The target was a DUF503 domain-containing protein, or possibly one domain of it, from a Myxococcales bacterium: MFVGVCRVDLGLHDNFSLKGKRSVVKRLIHRCRNRFNLAMNEVADNDNLTHAVIGFSVVGNDRAFVNSCINKIVDFIEIEAEGTLEHFTFEIENY

The starting binder was a 125-residue nanobody, numbered here sequentially along its chain: DVQLVESGGGLVNPGGSLRLSCAASGRPLSTDDVGWFRQAPGKEREFVVAIAASGITADAVSLEGRFTISRDNAKNTVYLQINSLRPEDTAVYYCASGERKGGGIGTDESNFDYWGQGTLVTVSS

Computed backbone of the complex, before any changes:
């Protein structure tokens, strides 16, 4: 069993309020949960108006499959985020 | 005839920093995903960090953010900045590139079509 764990860093250069940030992040998480079978939440920098840290995980029976899922999810985030995808860290472990 | 040439390797003290370069010829790196891998003596080659054609970067969690990739499209060159060097960072470092097919960055060696010869980094104890 393989589990992929990702941390995604978004720049929110047009945002001026915590309410605005929460709306942007919530919309993105909702869109991802509707499209993909994943667990996803905001996980750090909650008080930073211009940056968001989102974590997600996926599970599969094959490392290449999990890697492919991660790549598709990150591509979707790049397109759908109301901000700039700047960086991600990830790990795929066998359990 | 695509070539990737790494340079900048050498002997460094623990806690030091080093900047590696990967110069490409025969193909523009601006349209590729470019990654750095490393192979320590007696170990399998492992992913370090990559930059997509889009500018998105990815790194392995185990490296604790000490490895930073950047790209200079005008020079057709990719850089690896290594900070807070440790003896376990001793390895041959390889540059690799592959045509982006969409999506994010894959970390498997199979996502990269072209490989450099490697440059040795030795961190003294």
């Amino acid at each position: 069993m393989f589990v992929g764990v990702c941390r995604v860093d978004l720049g929110l250069h047009d945002n001026f309020s915590l309410k605005g940030k929460r709306s942007v992040v919530k919309r993105l998480i909702h869109r991802c949960r509707n499209r993909f079978n994943l667990a996803m939440n905001e996980v750090a920098d909650n008080d930073n108006l211009t940056h968001a840290v989102i974590g997600f995980s996926v599970v599969g029976n094959d490392r290449a499959f999990v890697n492919s899922c991660i790549n598709k999810i990150v591509d979707f985030i790049e397109i759908e985020a109301e901000g700039t995808l700047e960086h991600f860290t990830f790990e795929i472990e066998n359990y | 005839d695509v070539q990737l040439v790494e340079s900048g390797g050498g002997l460094v003290n623990p806690g030091g920093s080093l900047r590696l370069s990967c110069a490409a010829s025969g193909r523009p790196l601006s349209t590729d995903d470019v990654g750095w891998f490393r192979q320590a003596p007696g170990k399998e080659r492992e992913f370090v960090v990559a930059i997509a054609a889009s500018g998105i970067t990815a790194d392995a969690v185990s490296l604790e953010g000490r490895f930073t990739i950047s790209r200079d499209n005008a020079k057709n060159t990719v850089y690896l900045q290594i900070n807070s060097l440790r003896p376990e960072d001793t390895a041959v470092y390889y540059c690799a590139s592959g045509e982006r097919k969409g999506g994010g960055i894959g970390t498997d060696e199979s996502n990269f079509d072209y490989w450099g010869q490697g440059t040795l980094v030795t961190v003294s104890s």

The site on the target combined a helical face (Asn67, Asn71, Val74, Asp75 and Glu78) with a strand running from Leu85 to Glu91. Every structure and every verdict on binding came from computation rather than measurement. The starting nanobody, the first lead, could not be placed reliably on the target.

## Candidate 1: Ala58→Leu

Predicted binding by the Ala58→Leu variant trailed that of the current lead. The replacement enlarged a CDR2 side chain, but neither binder had a dependable pose, so contacts could not explain the loss.

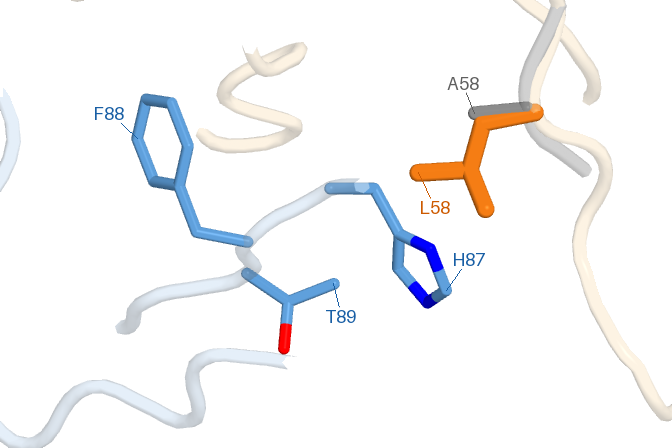
Ala58→Leu near target His87, Phe88 and Thr89, with the old binder laid onto the new pose, the old side chain gray, the new one orange and target residues blue. Only one of the repeated predictions is pictured each time, with dashes for its possible hydrogen bonds; the description keeps to bonds found in a majority of the models.

## Candidate 2: Ile56→Ser/Gly104→Val/Thr107→Leu

With Ile56→Ser/Gly104→Val/Thr107→Leu, the modelled association seemed to hold. Trading a hydrophobic side chain in CDR2 for two in CDR3 left the placement uncertain, and the lead stood.

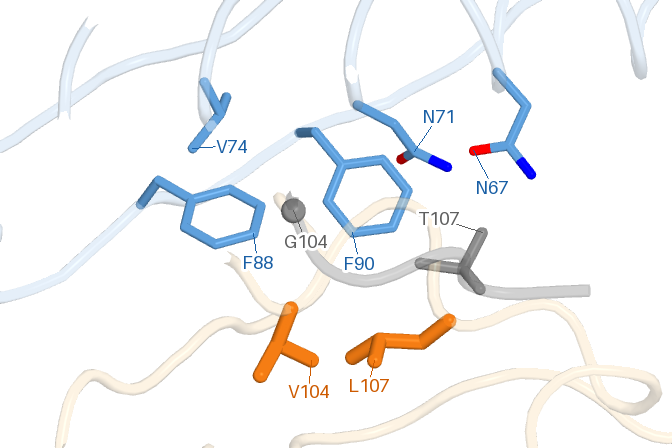
Thr107→Leu and Gly104→Val, with target Asn67, Asn71, Val74, Phe88 and Phe90.

## Candidate 3: Thr57→Glu

Once Thr57→Glu was introduced, the predicted interaction persisted essentially unaltered. The added charge in CDR2 brought no settled pose and was not kept.

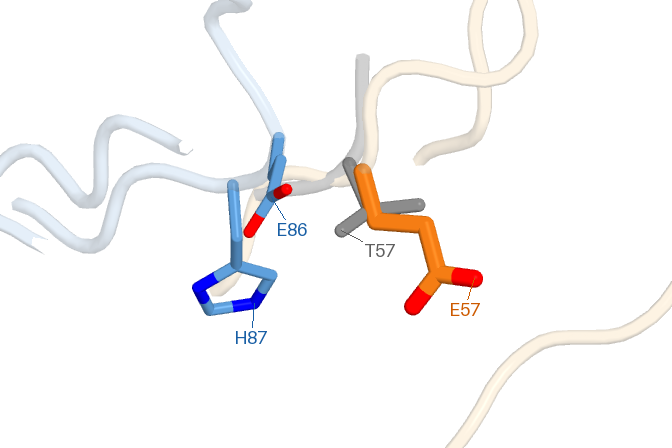
Thr57→Glu beside target Glu86 and His87.

## Candidate 4: Gly104→Arg

The Gly104→Arg variant's computed binding far outperformed the current lead. The nanobody now had a credible pose, with this CDR3 arginine lying against target Asp75 and forming a salt bridge to it. A long, positive side chain suited that acidic spot, and removing a glycine may also have restrained the loop. This became the lead.

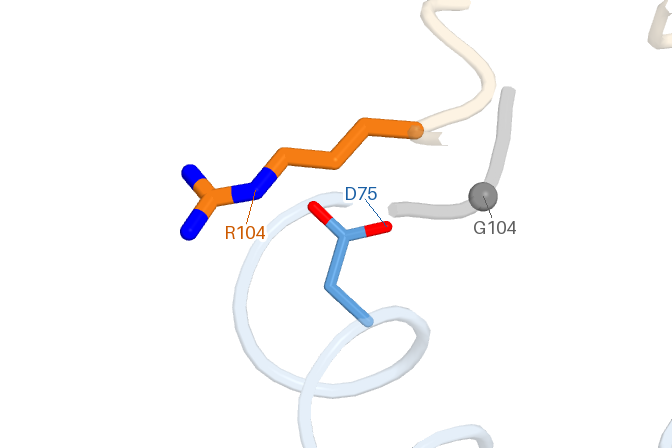
Gly104→Arg with target Asp75, the old binder laid onto the new pose.

## Candidate 5: Ala58→Leu

Introducing Ala58→Leu into the new lead sharply decreased its predicted affinity. The alanine had rested on target Phe88, and with leucine the pose became unreliable. Both leucine substitutions here had fared badly, suggesting little room against the strand.

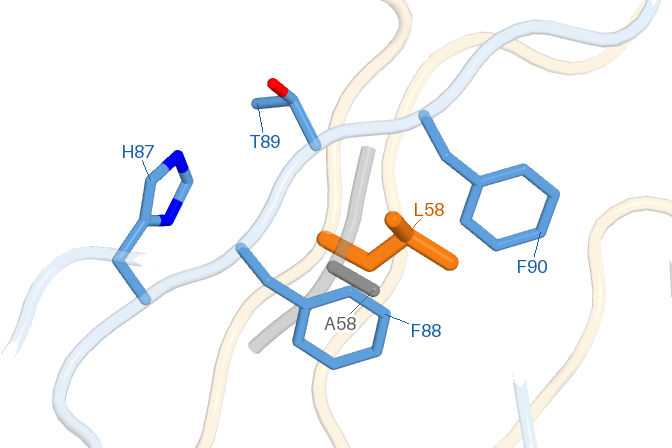
Ala58→Leu with target His87, Phe88, Thr89 and Phe90.

## Candidate 6: Pro28→Leu

Modelled binding by the Pro28→Leu variant fell behind that of the current lead. Neither residue at this CDR1 position touched the target consistently, yet binder Thr107 lost its backbone hydrogen bond to target Asn71. Any effect was presumably indirect, perhaps through loop shape.

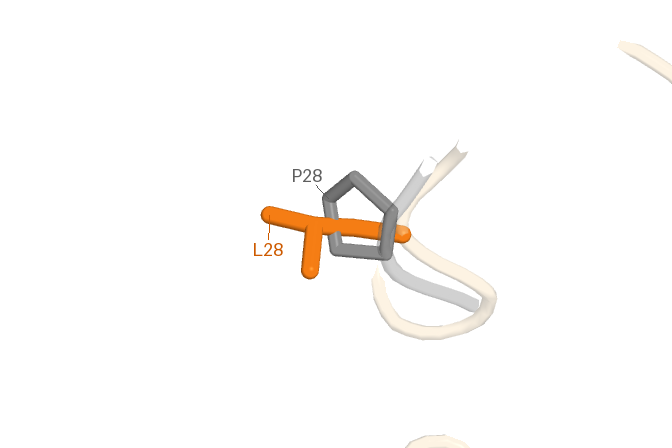
Pro28→Leu, with no target residue close enough to draw.

## Candidate 7: Thr107→Phe

With Thr107→Phe, the predicted association seemed to deteriorate. This CDR3 threonine had hydrogen-bonded to target Asn67 and Asn71 while packing against Phe88 and Phe90. Phenylalanine, lacking a hydroxyl, kept only the Phe88 contact. Binder Ile105 gained packing on target Val74 and Glu78, but Arg104 lost its packing on target Asp75, suggesting that the loop had shifted.

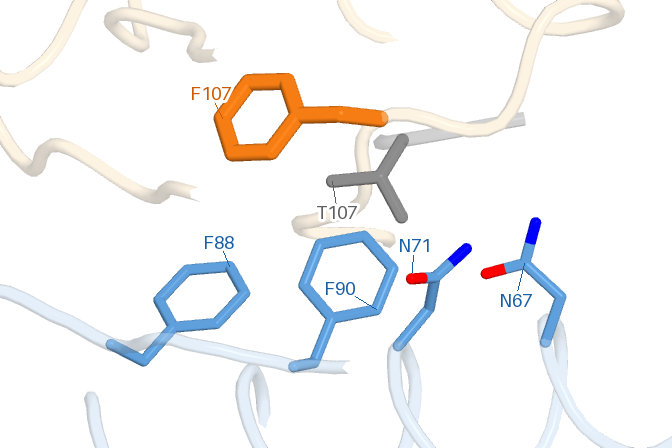
Thr107→Phe with target Asn67, Asn71, Phe88 and Phe90.

## Candidate 8: Ile56→Leu

Once Ile56→Leu was introduced, the computed interaction weakened. The CDR2 isoleucine had spanned helix and strand, touching target Glu78, Leu85 and Phe88. Leucine lay along the strand alone, from Leu85 to Phe88. Binder Thr107 also lost its backbone hydrogen bond to target Asn71, which may have contributed.

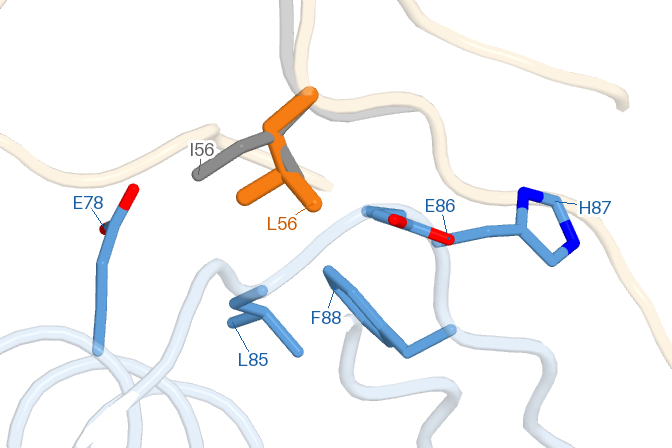
Ile56→Leu with target Glu78 and Leu85 through Phe88.

## Candidate 9: Thr107→Trp

The Thr107→Trp variant's predicted binding underperformed the current lead. Tryptophan retained packing on target Phe88 and Phe90 but gave up the hydrogen bonds to Asn67 and Asn71. Aromatic contact apparently could not substitute for threonine's compact, polar fit.

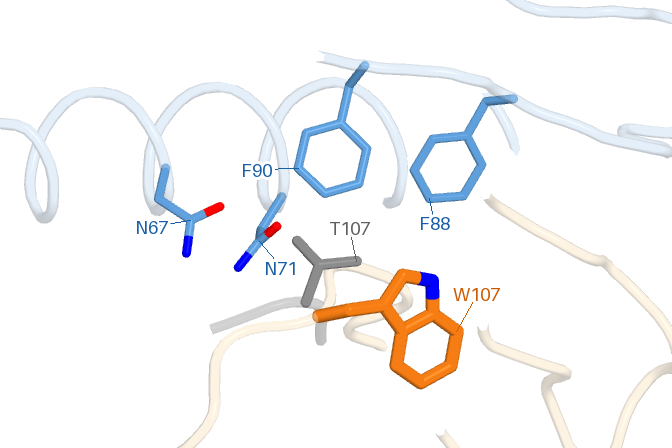
Thr107→Trp with target Asn67, Asn71, Phe88 and Phe90.

## Candidate 10: Asp33→Asn/Ala52→Phe/Gly102→Asp

Introducing Asp33→Asn/Ala52→Phe/Gly102→Asp increased the predicted affinity. In CDR2, Phe52 reached target Phe88, where alanine had made no lasting contact. Positions 33 in CDR1 and 102 in CDR3 had no persistent contacts before or after. Binder Ile105 picked up target Val74, while Arg104 lost its packing on target Asp75. The aromatic pairing was a plausible contributor, but no replacement was tested alone. All three were carried forward.

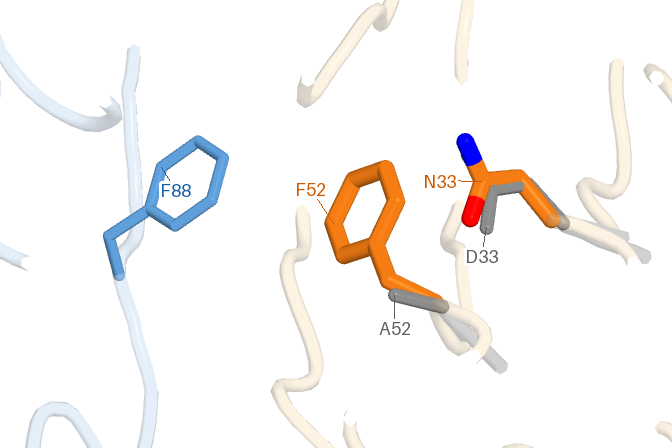
Ala52→Phe and Asp33→Asn, with target Phe88.

## Candidate 11: Gly98→Val

Computed binding by the Gly98→Val variant surpassed that of the current lead. Neither residue engaged the target steadily, so contacts did not explain the gain. A branched side chain near the base of CDR3 may have stiffened the loop. This became the lead.

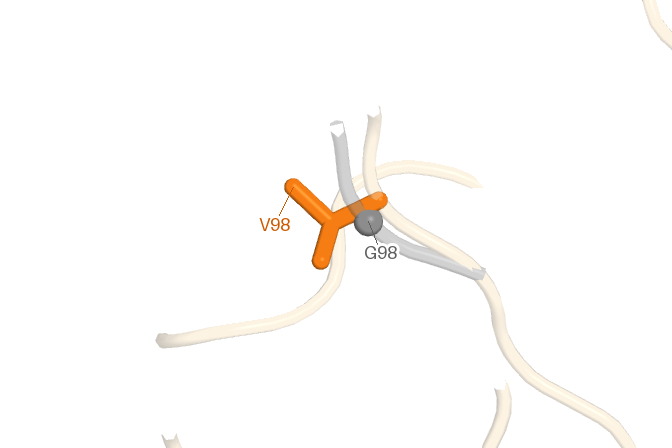
Gly98→Val, with no target residue within drawing range.

## Candidate 12: Asp59→Thr

With Asp59→Thr, the predicted association seemed to hold, and the lead stood. The CDR2 aspartate had hydrogen-bonded to target His87 and Thr89 and packed on His87. Threonine kept only the backbone pairing with target Phe88 and Phe90. Binder Val61 and Ser62 lost backbone hydrogen bonds to target Thr89 and Glu91, respectively, while binder Glu64 gained packing on Thr89. Backbone pairing thus seemed to matter more here than the carboxylate.

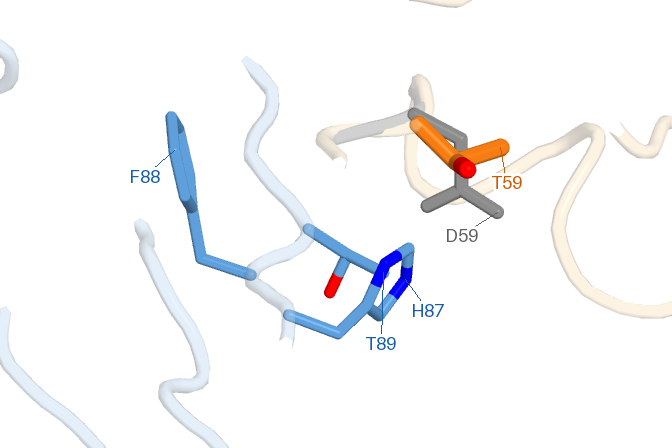
Asp59→Thr with target His87, Phe88 and Thr89.

## Candidate 13: Asp108→Ser

Once Asp108→Ser was introduced, the modelled interaction stayed much the same. This CDR3 aspartate had only grazed target Asn67 and Asn71, and serine just brushed Asn67. The charge appeared dispensable, and the lead was unchanged.

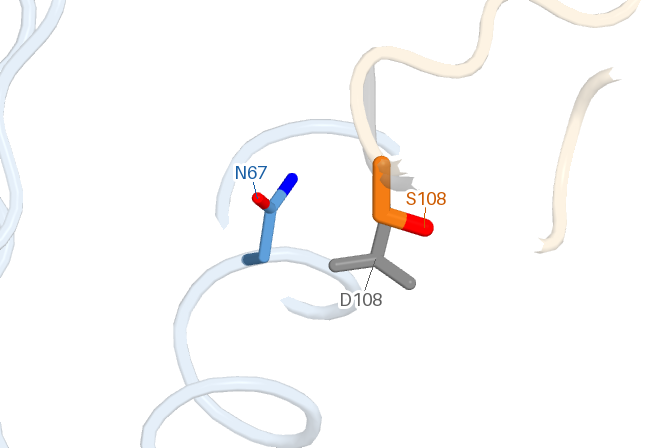
Asp108→Ser beside target Asn67.

## Candidate 14: Asp108→Glu

The Asp108→Glu variant's predicted binding paralleled the current lead. The longer side chain turned a glancing contact with target Asn67 into packing, without evident benefit, and was not retained.

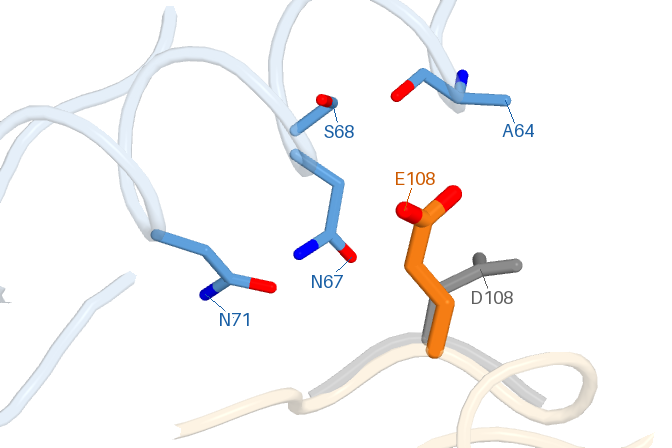
Asp108→Glu with target Ala64, Asn67, Ser68 and Asn71.

## Candidate 15: Ser54→Asn/Ala58→Val/Gly106→Phe

Introducing Ser54→Asn/Ala58→Val/Gly106→Phe greatly decreased the predicted affinity. In CDR2, Asn54 hydrogen-bonded to target Glu78, which serine had only skimmed, and Val58 added target Phe90 to its Phe88 contact. In CDR3, Phe106 hardly reached target Asn71, just as glycine had. Binder Asp59 lost its packing on target His87. These contacts poorly explained so large a loss. Crowding at 58 or lost flexibility at 106 was possible, but neither was isolated.

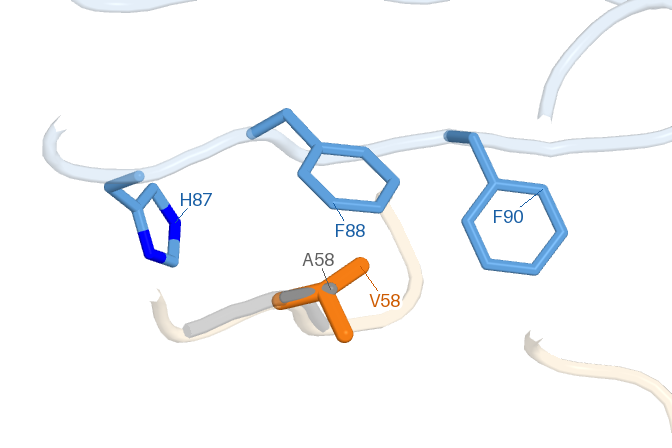
Ala58→Val with target His87, Phe88 and Phe90.

## Candidate 16: Ile56→Lys/Asp59→Asn/Arg104→Trp

Predicted binding by the Ile56→Lys/Asp59→Asn/Arg104→Trp variant trailed far behind the current lead, and no trustworthy pose remained. The changes put a charge beside target Leu85 and Phe88, neutralized the partner of target His87, and removed the arginine that lay against target Asp75 in this lead. Since position 59 had tolerated threonine, the other two were likelier causes, though unproven.

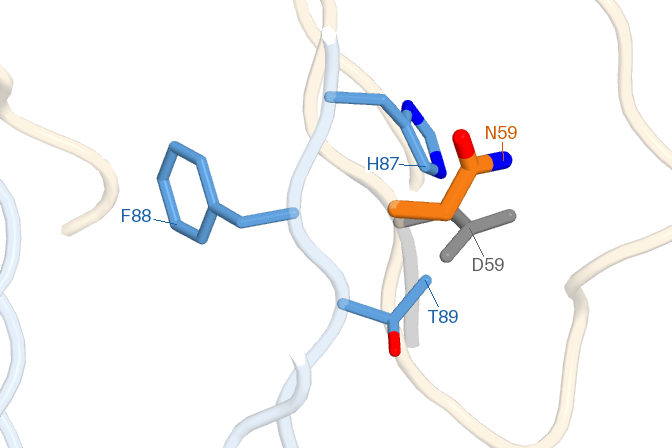
Asp59→Asn with target His87, Phe88 and Thr89.

## Candidate 17: Thr107→Tyr

With Thr107→Tyr, the computed association seemed to deteriorate severely. Tyrosine packed on target Ile70, Asn71, Phe88 and Phe90, and its hydrogen bonds went to the backbone of Asn67 and Asn71, replacing threonine's arrangement. Binder Ile105 lost its packing on target Asn71. All three aromatics had now lost ground here, even one offering a hydroxyl, which pointed to bulk as a shared problem.

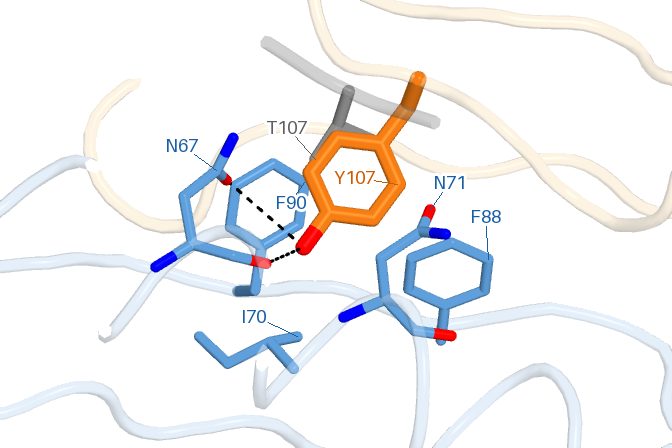
Thr107→Tyr with target Asn67, Ile70, Asn71, Phe88 and Phe90.

## Candidate 18: Ile56→Leu

Once Ile56→Leu was introduced into this later lead, the predicted interaction was about the same. Leucine again abandoned target Glu78 for the strand, but this time binder Ser54 gained a hydrogen bond to Glu78, possibly compensating. Leucine's cost evidently depended on its surroundings, and isoleucine stayed.

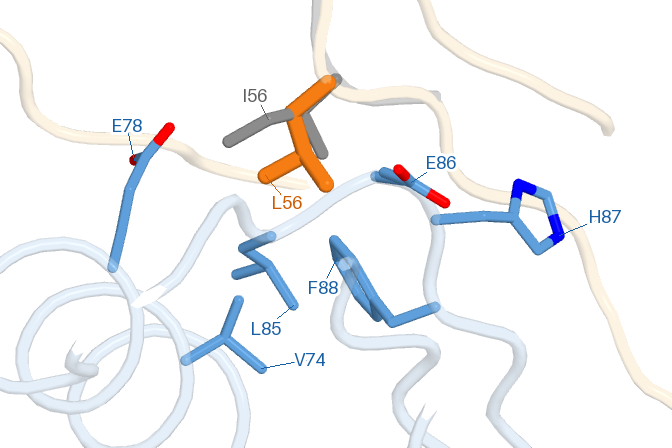
Ile56→Leu with target Val74, Glu78 and Leu85 through Phe88.

## Candidate 19: Thr57→Ala/Asp59→Leu/Thr107→Ala

The Thr57→Ala/Asp59→Leu/Thr107→Ala variant's modelled binding fell far short of the current lead, and its placement became uncertain. Binder Thr57 and Asp59 had paired with the target strand's backbone and hydrogen-bonded to His87, while Thr107 had engaged target Asn67 and Asn71. Removing polar side chains at both strand and helix probably cost too much, though their shares could not be separated.

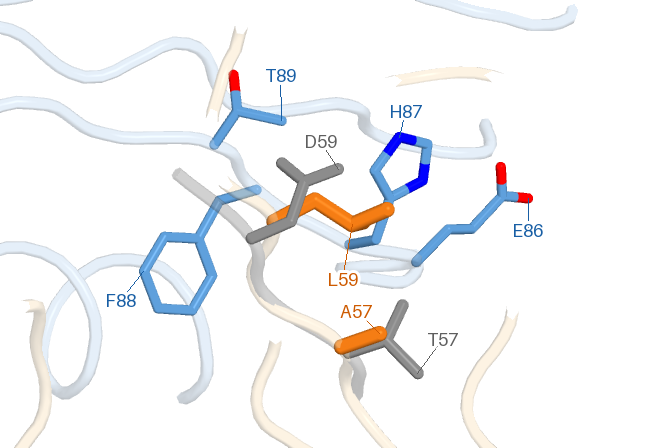
Asp59→Leu and Thr57→Ala, with target Glu86 through Thr89.

## The resulting design

The best design was candidate 11, carrying Asp33→Asn/Ala52→Phe/Gly98→Val/Gly102→Asp/Gly104→Arg. It had a well-defined modelled interface and far better predicted binding than the start.

Its sequence was: DVQLVESGGGLVNPGGSLRLSCAASGRPLSTDNVGWFRQAPGKEREFVVAIFASGITADAVSLEGRFTISRDNAKNTVYLQINSLRPEDTAVYYCASVERKDGRIGTDESNFDYWGQGTLVTVSS

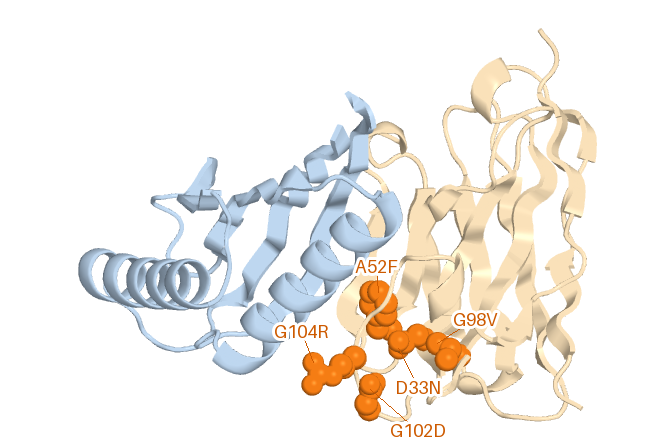
The whole final complex, with the target pale blue, the binder pale orange and side chains differing from the start as orange spheres.

## What the target wanted

The predictions favored a binder that paired with the target strand, through the backbones of binder Thr57, Asp59 and Val61, with Ser62 hydrogen-bonding to target Glu91. Position 58 did best as a small alanine, while 59 accepted aspartate or threonine. Target Phe88 was the hydrophobic center, contacted by binder Phe52, Ile56, Ala58, Ile105 and Thr107, and framework Phe47 and Val61 covered target Phe90. Position 56 suited an aliphatic side chain, with isoleucine the safer choice.

On the helix, the predictions favored arginine at binder position 104 facing target Asp75, although the final model showed packing without the earlier salt bridge. Position 107 called for a small polar residue like threonine, able to reach target Asn67 and Asn71 while touching both phenylalanines. Away from the interface, valine at 98 and proline at 28 were preferred, while 108 was permissive. The changes to avoid were leucine at 58, aromatics at 107, and stripping polar side chains from the strand and helix contacts together.